# Antibody Fv variants against glycine cleavage system H protein

Target, bacterial glycine cleavage system H protein: MAINGEFYFAKSHEWISKNADDKFYIGISDFAQSELGDVVYVSFPEVGKVYEKGDKIGEIESVKSVSEIYAPVSLKIISVNSKLNDNPELINRQPYDAGFVAEAEVSDSSDVDGLMDKNAYESFITSIHE

Starting Fv: VH: QVQLQESGPGLVKPSETLSLTCTVSGFSVSSYPLHWVRQAPGKGLEWLGVIYPNGITYYNTPFTSRLTISVDTSKNQFSLKLSSVTAADTAVYYCARRDDNALDHWGQGTLVTVSS VL: EIVLTQSPDFQSVTPKEKVTITCRASQSVNSYLHWYQQKPDQSPKLLIKHASTLESGIPSRFSGSGSGTDFTLTINSLEAEDAATYYCQQSNSKPYTFGQGTKLEIK

Structure prediction before any mutation:
């Protein structure tokens, strides 16, 4: 499966991408996975649950540490990427594709306009290293 | 109702292998990270290691050469083997489940004494 | 390895008093700090997870606060059954570590 929509990023390093048929995918950025290290476990969001922007929806655990995943916008979880149960390293290898965390519905798709596009996000992660 | 129960020999000779089994009910051993923790008599808690649903393990630094944690999904059990034991390994051994990043359920603990 | 230092090591307390136990981490554990109660000859029991979230079935007199490196467990009105040893534990980084414990006794 290829996620080919435009990517929008939260300051907490989650991404959301609107794809065909109003399907949204969410995951963590390449920067986030590189800072986290080799992923060993994912605690998924609850399927069917509605989350508000900024709610904790899950966790990603590496050999070194753990990081929380937050809802980048208000959303409902439709399904989770169950391949991560056996192959959590897909988050490291393909963070913008096979390593996505969940599929969501977003009732107001304009909410993503408040997030960073790729260029803004790249500037953001450069600035927090300074 | 989630339950964990440790079992195994209470006495182990020095230089031999300590072997314990945790029998689990109310959940699947393949669905949660599973931990071993020990407590020497009169002392604090010491984390030993974890096994993840995908089979990956992580052991506390002093135990990396001696500890093996494994799962038997057909029996809904996971186990601990600690090789080359000494009197310093005398402790109560606990198995525990991790949920929401905390050790939410623990076994009753089993005392293992290392003595000639 | 992250060292957790609890204070005090031991406290003799009177029922109905407020008790405060602190846990200081040698480096940030964000909110991945949990509190356990251990009564004599029993296994540890989860009280508080993620610094401040009360575990189901735990009396509301227990509360937790803090983030980063400084954390507090509070018992607002101590009951006799609260005599136990209390441990903080971090799950931010492996290896997981516990504080040395705080023993509470009833006067």
């Amino acid at each position: 499966m290829a996620i080919n929509g435009e990517f929008y990023f939260a300051k907490s390093h989650e991404w959301i991408s609107k794809n065909a048929d109003d399907k949204f995918y969410i995951g963590i950025s390449d920067f986030a996975q590189s800072e986290l290290g080799d992923v060993v476990y994912v605690s998924f969001p609850e399927v069917g649950k509605v989350y508000e922007k900024g709610d904790k929806i899950g966790e990603i655990e590496s050999v070194k540490s753990v990081s929380e995943i937050y809802a980048p916008v208000s959303l409902k979880i439709i399904s989770v990427n169950s391949k991560l149960n056996d192959n959590p390293e897909l988050i490291n290898r393909q963070p913008y594709d096979a390593g996505f965390v969940a599929e969501a519905e977003v009732s107001d798709s304009s909410d993503v306009d408040g997030l960073m596009d790729k260029n803004a996000y790249e500037s953001f992660i450069t600035s927090i290293h300074e | 109702q989630v339950q964990l129960q440790e079992s195994g020999p209470g006495l182990v000779k020095p230089s031999e292998t300590l072997s314990l089994t945790c029998t689990v009910s109310g959940f699947s051993v393949s669905s949660y990270p599973l931990h071993w923790v020990r407590q020497a008599p009169g002392k604090g808690l010491e984390w030993l290691g974890v096994i993840y649903p995908n089979g990956i393990t992580y052991y506390n630094t002093p135990f990396t050469s001696r500890l093996t944690i494994s799962v038997d999904t057909s029996k809904n059990q996971f186990s601990l083997k600690l090789s080359s034991v000494t009197a310093a390994d005398t402790a109560v051994y606990y198995c525990a489940r991790r949920d929401d990043n905390a050790l939410d359920h623990w076994g009753q603990g089993t005392l293992v004494t290392v003595s000639s | 390895e992250i060292v957790l230092t609890q204070s005090p090591d031991f406290q003799s307390v009177t029922p109905k008093e407020k008790v405060t136990i602190t846990c200081r981490a040698s480096q940030s554990v964000n909110s991945y700090l949990h509190w356990y109660q251990q009564k004599p000859d029993q296994s540890p029991k989860l009280l508080i997870k993620h610094a401040s979230t009360l575990e189901s079935g735990i009396p509301s007199r227990f509360s937790g606060s803090g983030s980063g490196t400084d954390f507090t467990l509070t018992i607002n009105s101590l009951e006799a059954e609260d005599a136990a040893t209390y441990y903080c534990q971090q799950s931010n980084s492996k290896p997981y570590t516990f504080g040395q414990g705080t023993k509470l006794e009833i006067k």

Structures and binding effects alike were computed with a model, not measured. Binder residues are marked HC (heavy chain) or LC (light chain) and numbered sequentially along each chain; unmarked residues belong to the target. Each round was compared with the reference, the best design up to that point.

## The site

The starting Fv lay across the target's strands. HC Pro33, HC Tyr52, HC Pro53 and HC Ile56 covered a hydrophobic patch formed by Val40 and Tyr41. Nearby, Glu61 accepted a hydrogen bond from HC Tyr52 and formed salt bridges with HC Arg98 and LC Lys94. HC Asp100 paired with Lys56 but also sat near the like charge of Glu59, while LC Tyr32 rested on Val66.

## CDR-H2 beside the helix

In round 1, the predicted binding call for HC N54H was essentially no change. HC Asn54 had leaned on the helical residues Asp86 and Pro88. Histidine kept Pro88 but exchanged Asp86 for Val40, also hydrogen bonding to its backbone. Elsewhere, LC Tyr32 reached Glu59 and HC Asp100 lost its salt bridge. Gains and losses may have cancelled, and the starting Fv remained the reference.

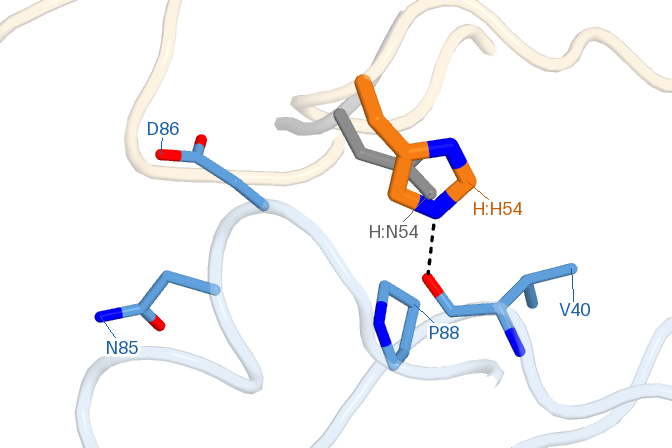
HC N54H near Val40, Asp86 and Pro88, with the old side chain in gray, the new one in orange and target residues in blue. Each close-up shows one of several predicted models, with close polar atoms joined by dashes; the text goes by what most predictions agree on, which may be fewer bonds.

In round 2, HC N54Y made for a worse predicted binder. Tyrosine kept both helix contacts and added packing and a backbone hydrogen bond at Val40, and LC Tyr32 again met Glu59. However, HC Ile56 came off Val40, suggesting that the larger ring cost its neighbor a useful hydrophobic contact.

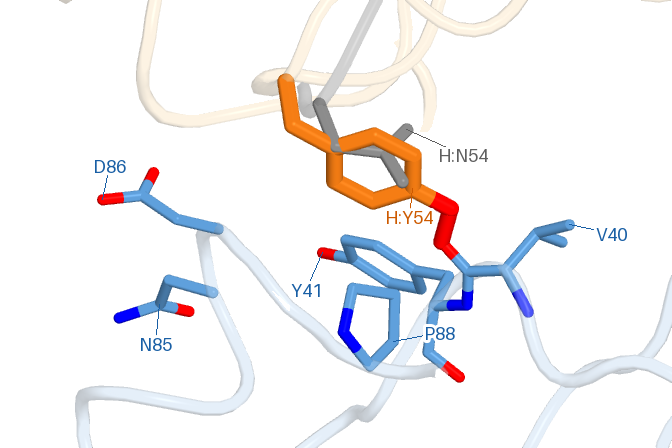
HC N54Y with Val40, Tyr41, Asp86 and Pro88.

## CDR-L3 and CDR-H2 around Glu61

The round 3 variant, LC S91W, behaved in the model as a compromised binder. Despite its size, tryptophan only grazed Val66, as serine had. HC Asn101 gained contact with Glu59 and LC Tyr96 hydrogen bonded to Glu61, while HC Asn54 left Asp86. These shifts did not clearly explain the loss.

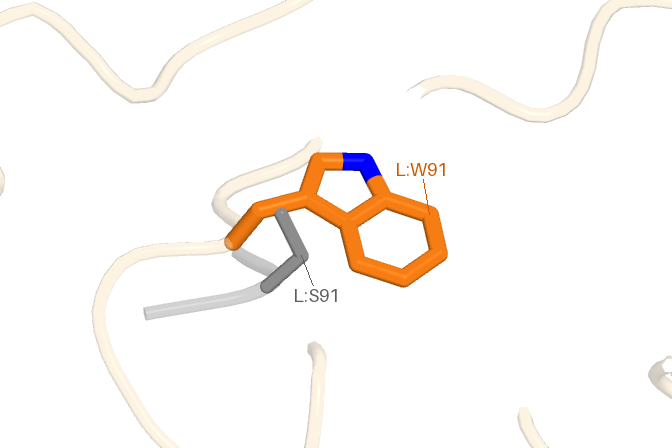
LC S91W, with no target residue near enough to be drawn.

With LC Y96V in round 4, the binder was predicted to hold the target about as firmly. This CDR-L3 tyrosine had only brushed Glu61, and valine made no lasting contact, so the ring seemed to contribute little here. The mutation was not kept.

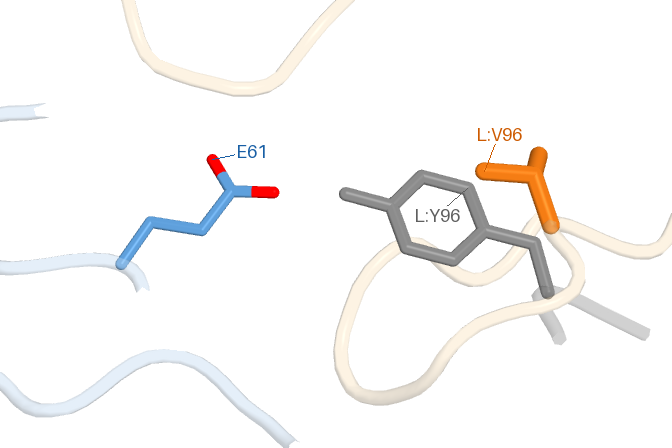
LC Y96V with Glu61.

When the binder underwent HC N54L and LC K94G in round 5, its complex was expected to form far less readily. The model found no reliable placement for the variant. Glycine necessarily removed the charge that LC Lys94 had offered Glu61, and it may have loosened CDR-L3. Leucine changed the residue facing the helix at the same time, so neither mutation could be blamed alone.

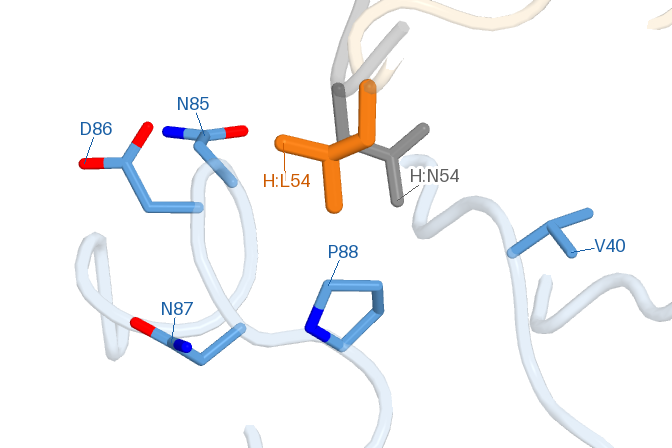
HC N54L with Val40, Asp86 and Pro88.

Round 6 set HC Y52L plus LC S91Y against the reference, and the predicted advantage went to the reference by a wide margin. The binding geometry was again uncertain. Leucine lacked the ring and hydroxyl with which HC Tyr52 had engaged Val40, Tyr41 and Glu61, while the LC tyrosine added bulk where tryptophan had fared poorly. Either could have contributed.

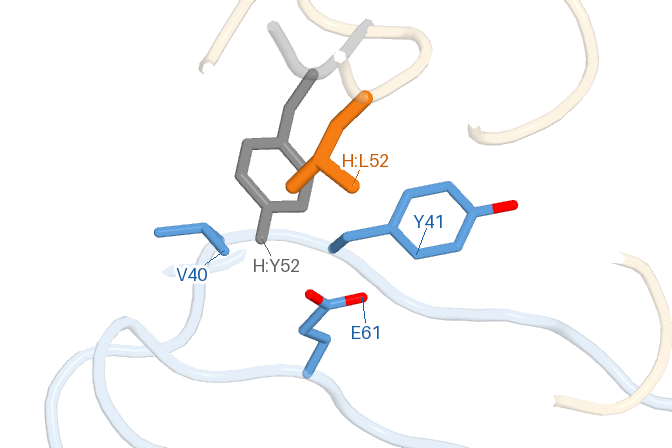
HC Y52L with Val40, Tyr41 and Glu61.

In round 7, the computed call for HC Y52R alone was a large loss, with no dependable structure of the complex. Arginine could in principle pair with Glu61, but a flexible, charged side chain was probably a poor substitute for a ring that served both the hydrophobic patch and the carboxylate.

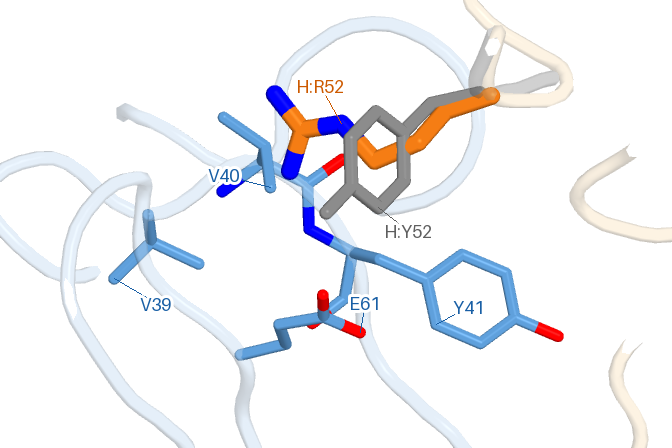
HC Y52R laid onto the reference pose, with Val39, Val40, Tyr41 and Glu61.

## CDR-H3 over the acidic strand

In round 8, HC R98P made for a roughly unchanged binder in the prediction. Proline gave up the salt bridge to Glu61 and found no stable contact. HC Ile56 also left Val40, and LC Lys94 lost its hydrogen bond to the Ser62 backbone. A new hydrogen bond from LC Tyr96 to Glu61, and HC Asp100 settling against Glu59, may have compensated. The starting Fv was still the reference.

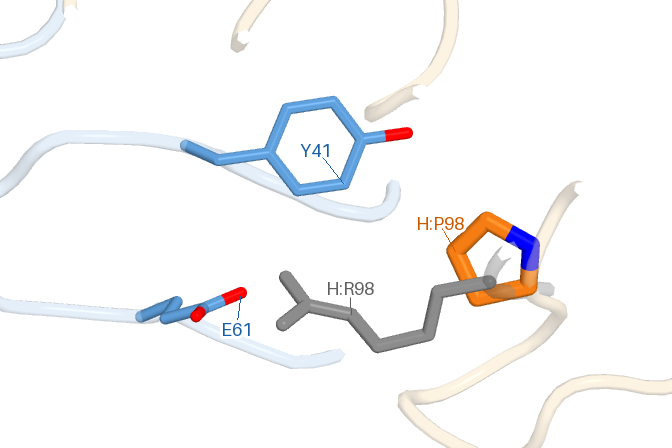
HC R98P with Tyr41 and Glu61.

The round 9 variant, HC N101F, behaved as an improved binder in the model. Asparagine had scarcely reached Glu59 and Val66, whereas phenylalanine lay against both and against Glu61. The ring plausibly covered the valine and the nonpolar stems of the glutamates, outweighing the loss of the salt bridge between HC Asp100 and Lys56. This variant became the reference.

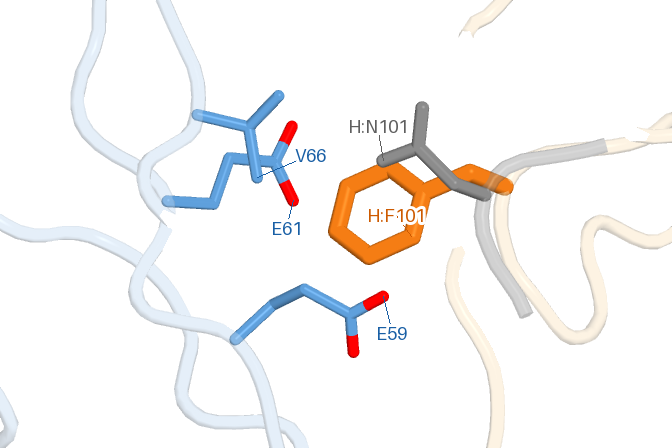
HC N101F with Glu59, Glu61 and Val66.

With HC R98Q in round 10, the binder was predicted to hold the target far less firmly. The salt bridge to Glu61 became a neutral hydrogen bond, and LC Tyr96 added another. Lost charge alone could not explain this, since proline had been tolerated. Arginine may have mattered more once HC Phe101 shielded Glu61 from water, but the two substitutions were never compared in the same background.

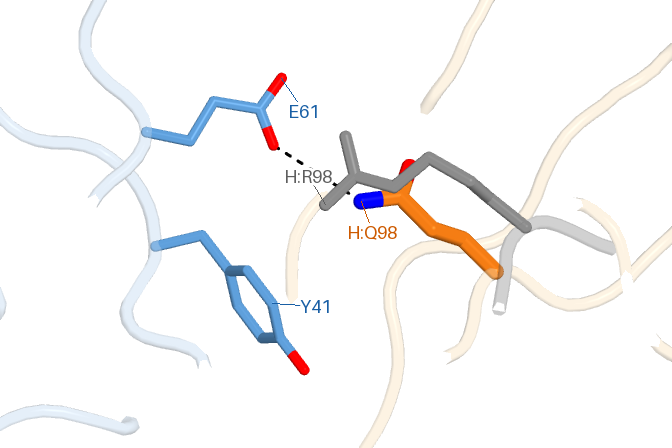
HC R98Q with Tyr41 and Glu61.

After HC F101S in round 11, the complex was expected to form less readily. Serine hydrogen bonded to Glu59, and LC His50 to Lys56, but the ring's packing across Glu59, Glu61 and Val66 was gone. Polar contacts, which must compete with water, apparently did not replace that coverage.

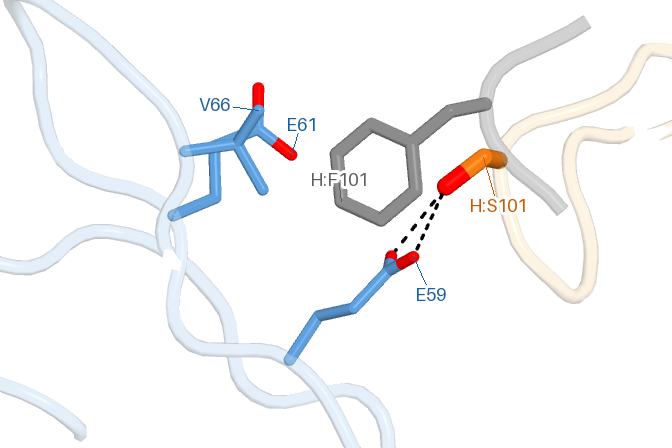
HC F101S with Glu59, Glu61 and Val66.

## The Val63–Ser65 loop and nearby strands

Round 12 compared HC S31F plus LC N92Y with the reference, and the predicted advantage went to the variant. In CDR-H1, phenylalanine only skimmed Tyr41, as serine had. In CDR-L3, tyrosine rested on Ser65 in place of the asparagine's main-chain hydrogen bond with Val66, and LC Ser93 gained a bond to the Lys64 backbone. The contact changes lay on the LC side, but neither mutation was tested alone. Both were carried forward.

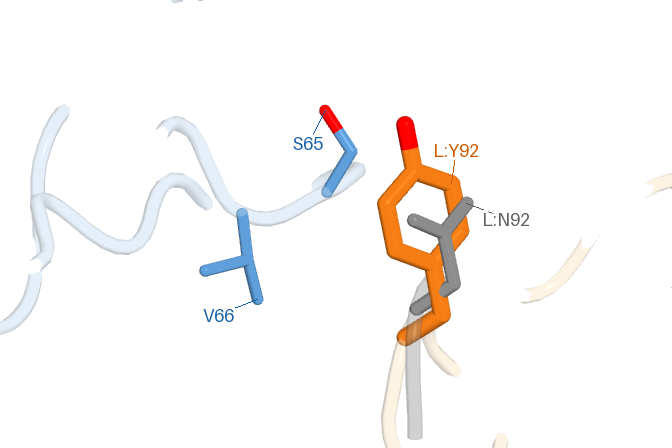
LC N92Y with Ser65 and Val66.

In round 13, the modelled call for HC F101K was a large loss. Lysine still touched Glu59 and formed a salt bridge with Glu61, but it abandoned Val66. LC Tyr92 also left Ser65, while LC Tyr32 met Glu59. With two cationic partners already at Glu61, a third probably offered less than the nonpolar ring had.

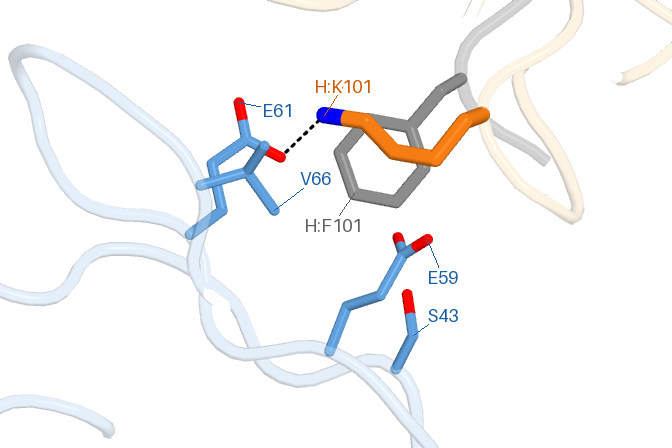
HC F101K with Ser43, Glu59, Glu61 and Val66.

In round 14, HC Y58V made for a better predicted binder. Neither side chain at this CDR-H2 position did more than graze Val63, so the benefit appeared indirect. LC Tyr92 and LC Lys94 gained main-chain hydrogen bonds with Val66 and Lys64 respectively, and HC Asn54 bonded to the Val40 backbone. In exchange, HC Asn54 left the helix and LC Tyr92 left Ser65. The smaller residue may have let the Fv settle against the target's backbone. This variant became the reference.

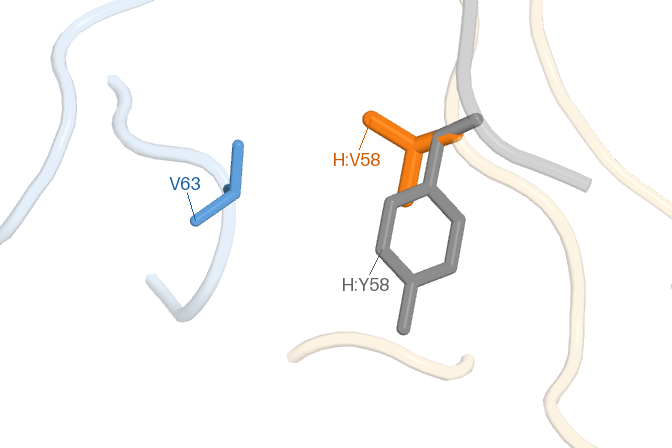
HC Y58V with Val63.

The round 15 variant, LC Y92T, behaved in the model as roughly equivalent to the reference and was not kept. Threonine lost the ring's packing against Val66 but preserved the main-chain hydrogen bond, which may have been the more useful contact. HC Val58 gained contact with Val63, and LC Ser93 traded its Lys64 bond for contact with Ser65.

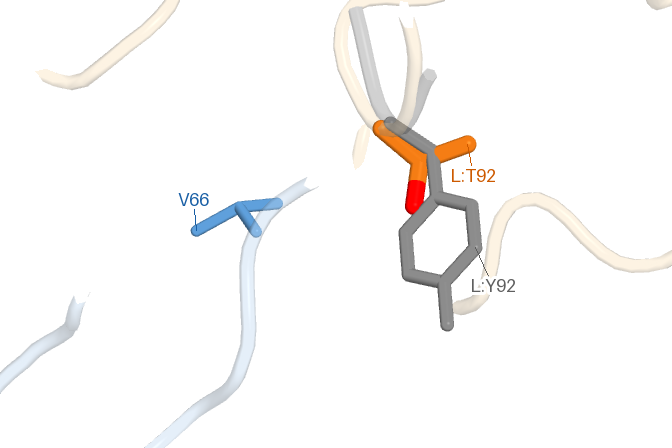
LC Y92T with Val66.

With LC S93D in round 16, the binder was expected to hold the target about as firmly. Aspartate lost serine's hydrogen bond to the Lys64 backbone and sat loosely beside Lys64 and Ser65, forming no salt bridge. That bond therefore seemed dispensable, and the reference stood.

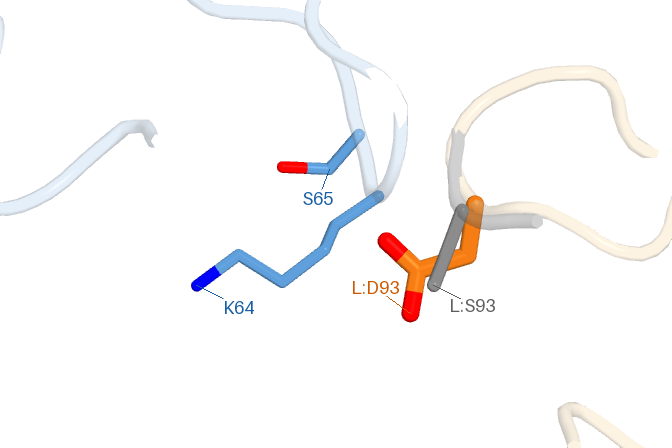
LC S93D with Lys64 and Ser65.

## CDR-H1 near Tyr41

After HC F31Y in round 17, the complex was predicted to form about as readily. Both rings made only glancing contact with Tyr41, and the added hydroxyl found no partner on the target. Phenylalanine was retained.

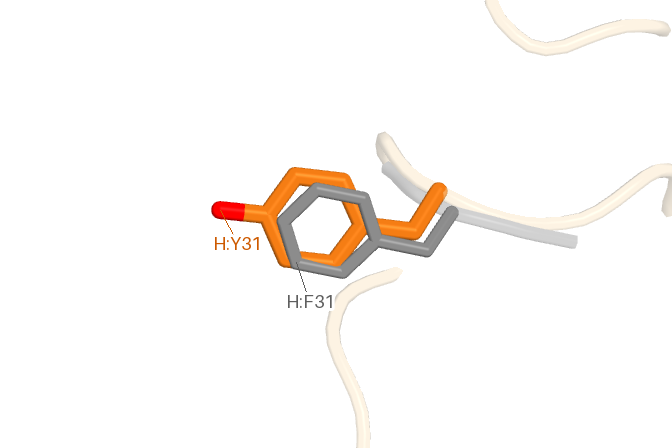
HC F31Y, with no target residue near enough to be drawn.

## The whole interface

The best design came from round 14 and carried HC S31F, HC Y58V, HC N101F and LC N92Y. It was predicted to bind far better than the starting Fv, and its interface was modelled with confidence.

Its sequence: VH: QVQLQESGPGLVKPSETLSLTCTVSGFSVSFYPLHWVRQAPGKGLEWLGVIYPNGITVYNTPFTSRLTISVDTSKNQFSLKLSSVTAADTAVYYCARRDDFALDHWGQGTLVTVSS VL: EIVLTQSPDFQSVTPKEKVTITCRASQSVNSYLHWYQQKPDQSPKLLIKHASTLESGIPSRFSGSGSGTDFTLTINSLEAEDAATYYCQQSYSKPYTFGQGTKLEIK

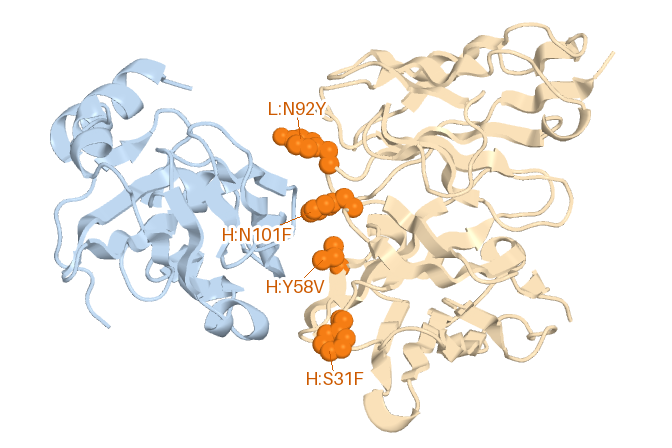
The final complex, with the target in pale blue, the binder in pale orange and side chains that differ from the start as orange spheres.

The predictions favored aromatic coverage of the target's strands: tyrosine at HC 52 to span Val40, Tyr41 and Glu61, and phenylalanine at HC 101 across Glu59, Glu61 and Val66. They also favored keeping HC Arg98 and LC Lys94 as cationic partners for Glu61, although proline could replace the arginine in the starting background and the lysine was never changed alone.

Around that core, the model preferred valine to tyrosine at HC 58, accompanied by backbone hydrogen bonds from CDR-L3 to Lys64 and Val66. It allowed some latitude at HC 31 and LC 92, 93 and 96. It disfavored tyrosine at HC 54, tryptophan at LC 91, glutamine at HC 98 alongside HC Phe101, and small polar or cationic replacements for the central aromatic rings.